# Sequence changes in a nanobody directed at a clostridial anti-sigma factor antagonist

The target was an anti-sigma factor antagonist from Clostridia.

Target sequence: MLNIEKITEDGVLTVLLDGKLDTGTTPELSAAVENDAETAEKIIIDMENLKYISSAGLRLLLSLHKKMMPKEGLIIKNVNETNMEIFEFTGFADILNIE

Starting nanobody, numbered sequentially along the chain: QVQLQESGGGLVQAGGSLRLSCAASERTEDFASMGWFRQGPGKEREFAAAINTILGRTYYADSVKGRFTISRDNDKNTVYLQMNSLKPDDTAVYYCAAIDNLLVRYIPSEKKYEYWGQGTQVTVSS

Predicted complex (target, then binder):
């Protein structure tokens, strides 16, 4: 399953993910951040507790990345080794701002 | 209910070219990667090429690098394998396959692929 925690301060939306971001849970994240993403100047996705990301999850991150490009951007934090391997293989490590 | 349909196989002289096509019954974005395996006479099925459906990164077996090019057309839900400089050793049944896993070590692993086409014969004469 996926638990989503949101923190908004000074135009920065921080999203804490716990669980799996897959075909079944990606719509939950999309819905949870839809309105906040419109008003945020910067989005931080904290993946410290995200066990796995699937292709559906990656496509949502790509969409958010594109939406935030004209603003202060999307930042991905605390990626585990499994998910970093996925980012590198798919080419996402070349385009995402990963800290 | 996922179905993959290969086409474009045939007989070709050594040094020639063929383009294989694999049409998917569902959008190619609904898989993590699509690829090609081949099975020559009396041999085990082996990996040839794959493309991820996210940003289109490609991967090739050493035996085909520089000669084969994999690509996709999302509008047609189709993946292509352009095979140039064909050799008699390339004679095989070529299978299209799809996998819903993003780990690179699974790309060449036949056992991880859940969806398979019926195969198309490629014969390269000397």
């Amino acid at each position: 399953m996926l638990n989503i925690e949101k923190i908004t301060e000074d135009g920065v939306l921080t999203v804490l993910l716990d669980g799996k971001l897959d075909t079944g849970t990606t719509p939950e994240l999309s819905a949870a951040v839809e309105n906040d993403a419109e008003t945020a100047e910067k989005i931080i996705i904290d993946m410290e507790n995200l066990k796995y990301i699937s292709s559906a999850g990656l496509r949502l991150l790509l969409s958010l990345h594109k939406k935030m490009m004209p603003k202060e951007g999307l930042i991905i934090k605390n990626v585990n080794e499994t998910n970093m391997e996925i980012f590198e293989f798919t080419g996402f490590a070349d385009i995402l701002n990963i800290e | 209910q996922v179905q993959l349909q290969e086409s474009g196989g045939g007989l070709v002289q050594a040094g020639g070219s063929l383009r294989l096509s694999c049409a998917a019954s569902e959008r190619t974005e609904d898989f993590a990667s699509m690829g090609w395996f081949r099975q020559g006479p009396g041999k085990e099925r082996e990996f040839a090429a794959a493309i991820n459906t996210i940003l289109g990164r490609t991967y090739y077996a050493d035996s085909v690098k520089g000669r084969f090019t994999i690509s996709r057309d999302n509008d047609k839900n189709t993946v292509y394998l352009q095979m140039n400089s064909l050799k008699p050793d390339d004679t095989a049944v070529y299978y299209c396959a799809a996998i819903d896993n993003l780990l690179v070590r699974y790309i060449p692993s036949e056992k991880k692929y859940e969806y398979w086409g019926q195969g198309t014969q490629v014969t390269v004469s000397s």

All structures and binding effects described here were predicted computationally, and none was measured.

## Step 1: T53->V and V104->T

Changing T53->V and V104->T was predicted to weaken binding, so the starting design remained the reference. Binder T53 in CDR2 had hydrogen-bonded to target R59, and V104 in CDR3 had rested against target F89. The variant could not be placed reliably. Losing a hydroxyl at 53 or adding one beside the aromatic ring may have been responsible.

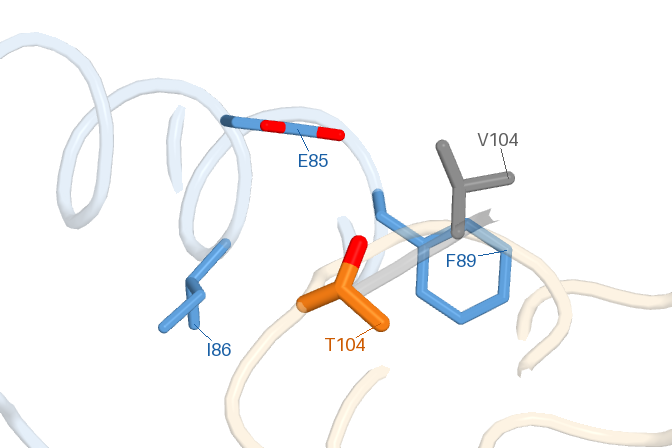
V104->T overlaid on the earlier pose near target E85, I86 and F89, with the old side chain gray, the new one orange and target residues blue. The close-ups each come from a single predicted structure, whose polar contacts are dashed; the discussion ignores those that don't recur across predictions.

## Step 2: D30->E, N52->R, N101->D and L103->T

For D30->E, N52->R, N101->D and L103->T, the model expected binding to rise, and this variant became the reference. Unlike D30, binder E30 formed a salt bridge with target R59 and a backbone hydrogen bond to target S55. Binder R52 kept the packing against target F89 and added a hydrogen bond to its backbone. Binder D101 made no steady contact, while T103 still met target I86. Longer reach at 30 and 52 plausibly helped, although no change was isolated here.

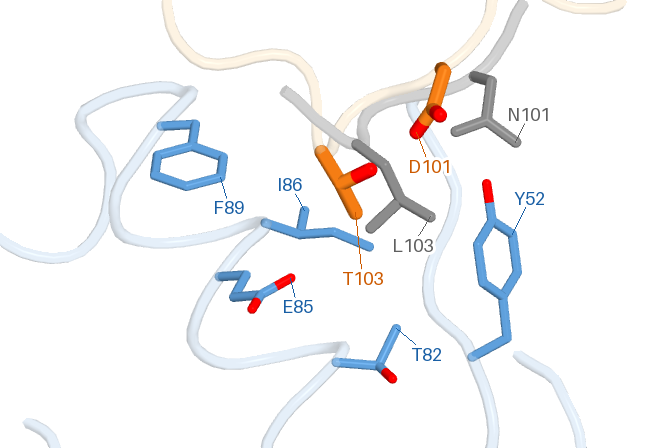
L103->T and N101->D near target Y52, I86 and F89.

## Step 3: R52->N

Against the reference, the R52->N variant lost heavily on predicted affinity. Restoring asparagine left no dependable pose, suggesting that the binder now relied on arginine's length to lie against target F89 while bonding to its backbone.

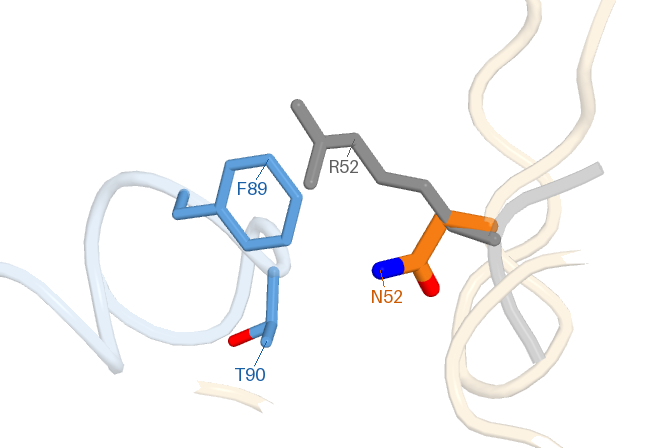
R52->N beside target F89 and T90.

## Step 4: R52->H

The R52->H variant was predicted to bind less avidly than the reference. Its placement was uncertain, though the penalty was smaller than with asparagine. Histidine's ring might have preserved some packing with target F89 without matching arginine's reach.

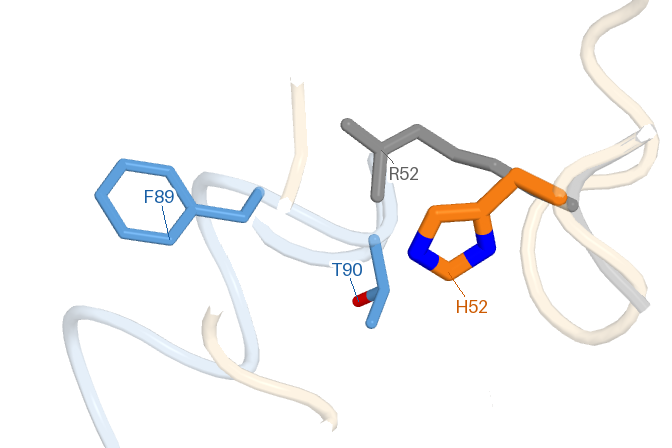
R52->H overlaid on the earlier pose beside target F89 and T90.

## Step 5: E30->D, A32->G, I99->V and T103->I

With E30->D, A32->G, I99->V and T103->I, modelled binding worsened sharply, and no clear pose emerged. In the reference, binder A32 only grazed target S55, I99 had no steady partner, and T103 touched target I86. Shortening E30, the salt-bridge partner of target R59, was one possible cause among the four.

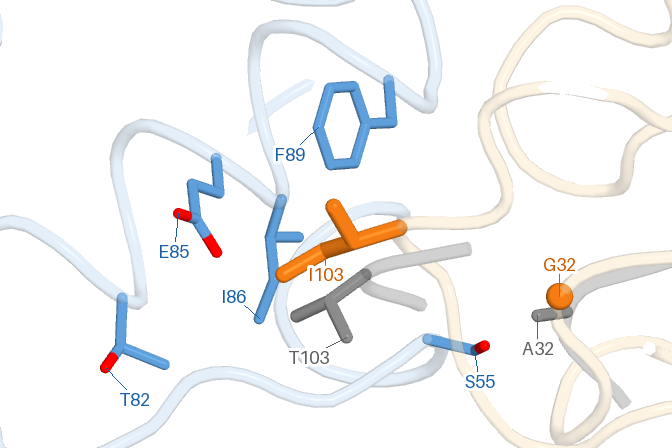
T103->I and A32->G overlaid on the earlier pose near target S55, I86 and F89.

## Step 6: E29->D, L55->Y, L102->F and V104->D

For E29->D, L55->Y, L102->F and V104->D, binding was expected to fall steeply. Binder E29 had hydrogen-bonded to target T23, L55 had covered target L62, G91, F92 and I95, and L102 had met target S54, L58 and I86. A charge at 104, near target F89, may have been costly, but the variant's position was unresolved and the effects could not be separated.

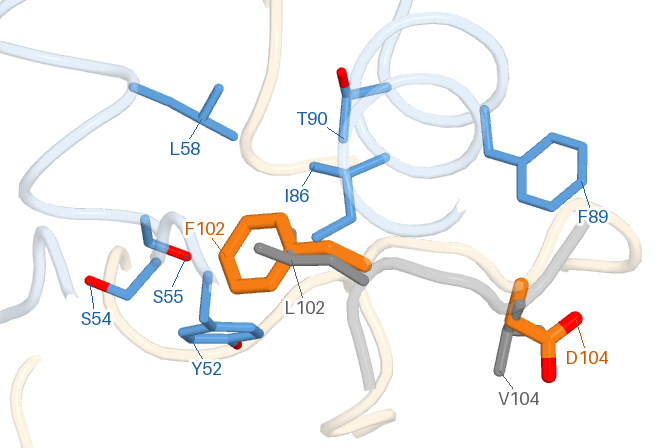
L102->F and V104->D overlaid on the earlier pose near target S54, L58, I86 and F89.

## Step 7: I54->D and L55->F

The variant with I54->D and L55->F fell far behind the reference on computed affinity and lacked a trustworthy pose. Binder I54 had nestled among target S55, L58, R59 and F92. Burying a carboxylate in this largely nonpolar setting was probably unfavorable despite the nearby arginine, although F55 could also have contributed.

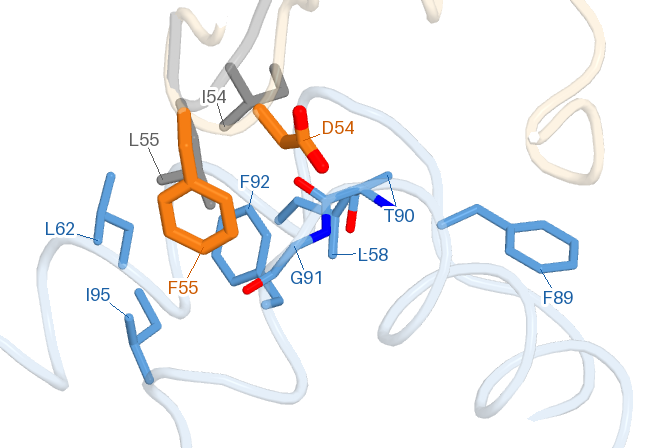
L55->F and I54->D overlaid on the earlier pose near target L58, L62, F92 and I95.

## Step 8: E30->D

The E30->D variant was expected to bind far less avidly than the reference. Aspartate retained the charge but was one methylene shorter, and the binder no longer settled convincingly on the target. Reaching target R59 in this arrangement therefore seemed to require glutamate's length.

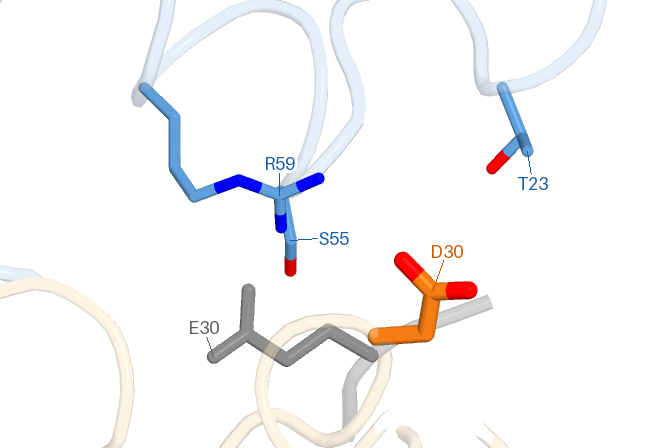
E30->D near target T23, S55 and R59.

## Step 9: R105->W

The change R105->W made predicted binding much worse. Binder R105 had lain against target F89, whereas the variant had no well-defined placement. A rigid indole may have fitted poorly where a flexible, charged side chain had served.

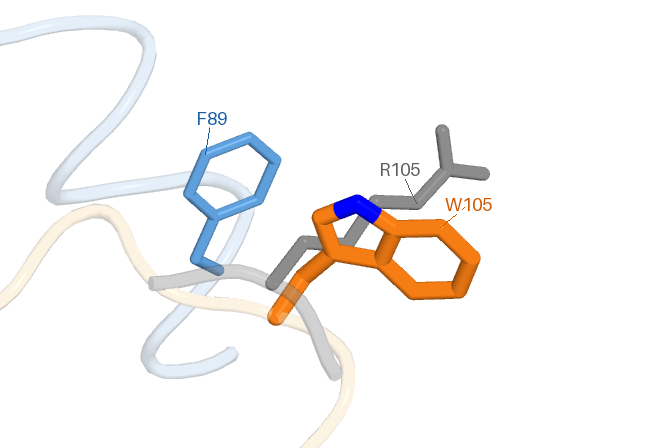
R105->W overlaid on the earlier pose beside target F89.

## Step 10: I54->Y and L55->F

For I54->Y and L55->F, the model expected binding to hold about level, and the reference was kept. The pose shifted, with binder Y54 meeting target L62, F92 and I95 and F55 meeting target G91 and D94. Binder E29 replaced E30 in the salt bridge to target R59. The tolerance of F55 here pointed to D54 as the likelier problem in step 7.

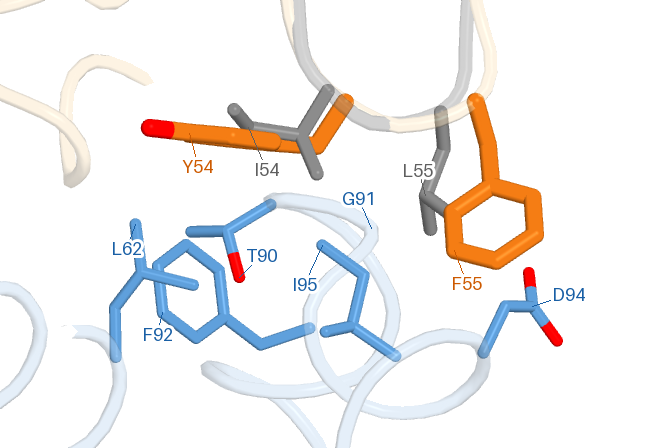
I54->Y and L55->F near target L62, G91, F92, D94 and I95, with the old binder overlaid on the new pose.

## Step 11: I54->V

The I54->V variant beat the reference on predicted affinity and replaced it. Valine kept isoleucine's contacts with target S55, L58, R59 and F92. Binder E30 gained packing against target S55, while L102 lost touch with target L58. The smaller side chain may have fitted more easily, but the contacts did not clearly explain the gain.

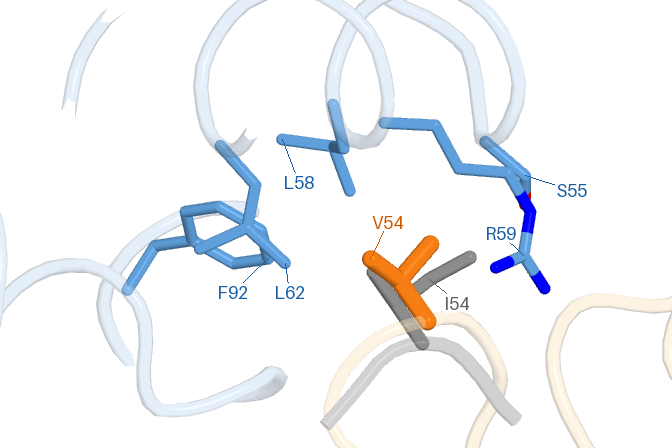
I54->V among target S55, L58, R59 and F92.

## Step 12: E30->H, T53->N, Y59->I and T103->Y

With E30->H, T53->N, Y59->I and T103->Y, the binder was predicted to bind far less avidly than the reference and could not be positioned with confidence. Binder T53 had hydrogen-bonded to target S55, Y59 had brushed target F89, and T103 had met target I86. Losing the E30 charge opposite target R59 and crowding at 103 were both plausible causes.

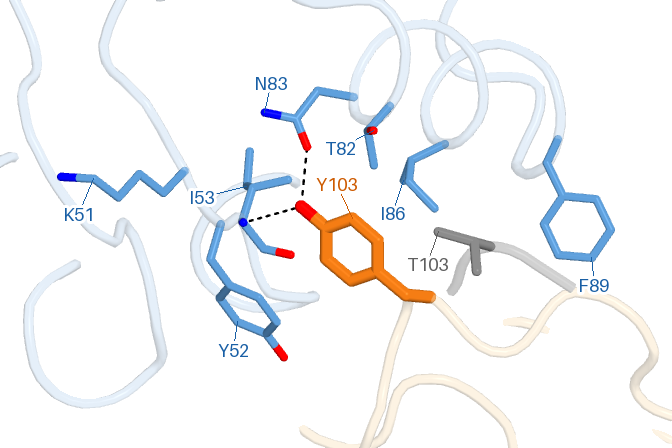
T103->Y near target Y52, T82, I86 and F89.

## Step 13: R57->I and L102->F

Combining R57->I and L102->F worsened computed binding greatly. Isoleucine gave up binder R57's salt bridge with target D94 and its hydrogen bond to the target F89 backbone. In a shifted pose, binder F102 reached target L58, R59 and F92, but R52 also lost its bond to target F89. The polar losses may have outweighed the new contacts.

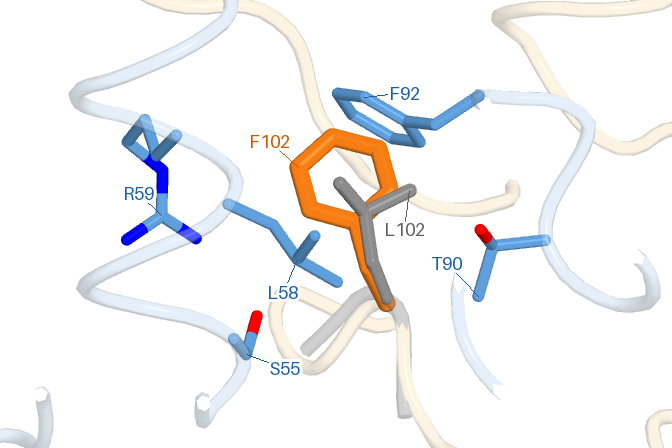
L102->F near target S55, L58, R59 and F92, with the old binder overlaid on the new pose.

## Step 14: L55->T

For L55->T, binding was predicted to rise, and the change was carried forward. Threonine stayed against target G91, F92 and I95 and added a hydrogen bond to the target T90 backbone, which a leucine side chain cannot make. The pose shifted, pairing binder E29 instead of E30 with target R59 in a salt bridge and setting L102 against target S55, L58, R59 and F92. Both the new bond and the repositioning may have helped.

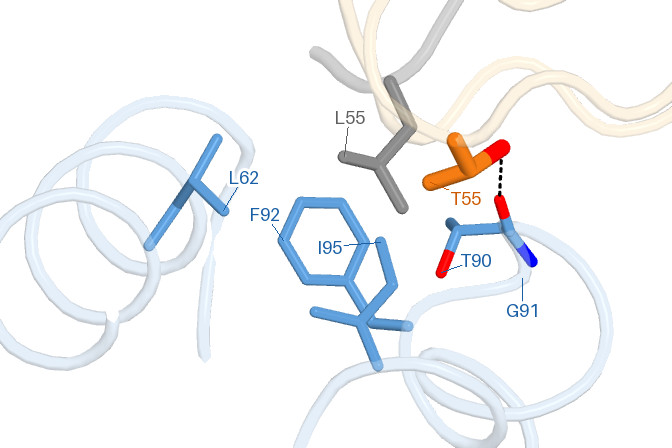
L55->T beside target T90, G91, F92 and I95.

## Step 15: T55->G and L102->F

The variant with T55->G and L102->F won on modelled affinity and became the reference. Binder G55 only skimmed the surface, but V54 gained contact with target G91 and I95. Binder F102 lay against target L58, R59 and F92, as leucine had. Binder E30 gained a salt bridge with target K66, while R57 lost its own with target D94. Phenylalanine had accompanied losses in steps 6 and 13, so any benefit from it probably depended on context.

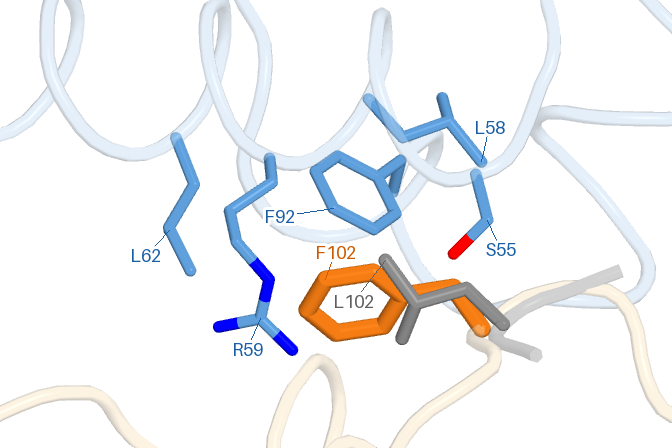
L102->F among target S55, L58, R59 and F92.

## Step 16: V54->P

The V54->P variant was expected to bind much less avidly than the reference. Proline kept contact with target G91 and F92 but lost target L62 and I95. Its ring apparently covered less of the hydrophobic patch and may have constrained CDR2.

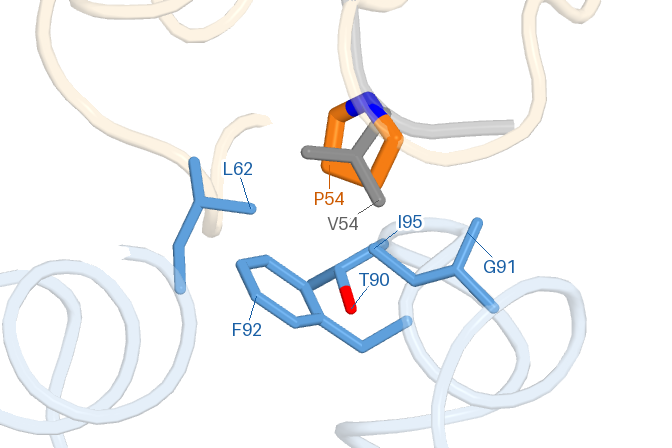
V54->P near target L62, G91, F92 and I95.

## The resulting design and the target's preferences

The best design was that of step 15, predicted to bind far better than the start, with a confidently modelled interface. It carried D30->E, N52->R, I54->V, L55->G, N101->D, L102->F and L103->T.

Final sequence: QVQLQESGGGLVQAGGSLRLSCAASERTEEFASMGWFRQGPGKEREFAAAIRTVGGRTYYADSVKGRFTISRDNDKNTVYLQMNSLKPDDTAVYYCAAIDDFTVRYIPSEKKYEYWGQGTQVTVSS

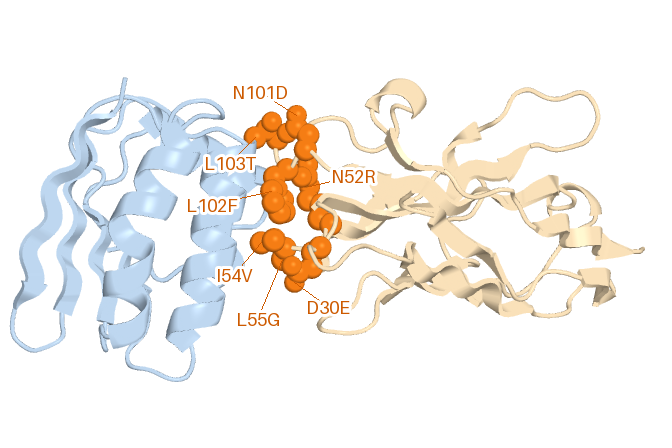
The final complex, with the target pale blue, the binder pale orange and side chains differing from the start shown as orange spheres.

The predictions favored nonpolar coverage of target L58, L62, F92 and I95, supplied by a compact valine at binder position 54 and a larger hydrophobic residue at 102. At 55, threonine improved on leucine, and glycine did well alongside F102.

Around this patch, the predictions favored acidic binder residues facing basic target ones: E29 and D100 paired with target R59, and E30 with target K66. Binder D101, T103 and the F102 backbone engaged target S55. Long, flexible arginines suited the region around target F89, with binder R52 bonding to its backbone and R105 lying against it while pairing with target E85.

The single changes to avoid, on these predictions, were aspartate at binder position 30, asparagine or histidine at 52, proline at 54 and tryptophan at 105. Aspartate at 54 was probably unfavorable too. Because partners changed as the pose shifted, each preference was best supported in the design where it was tested.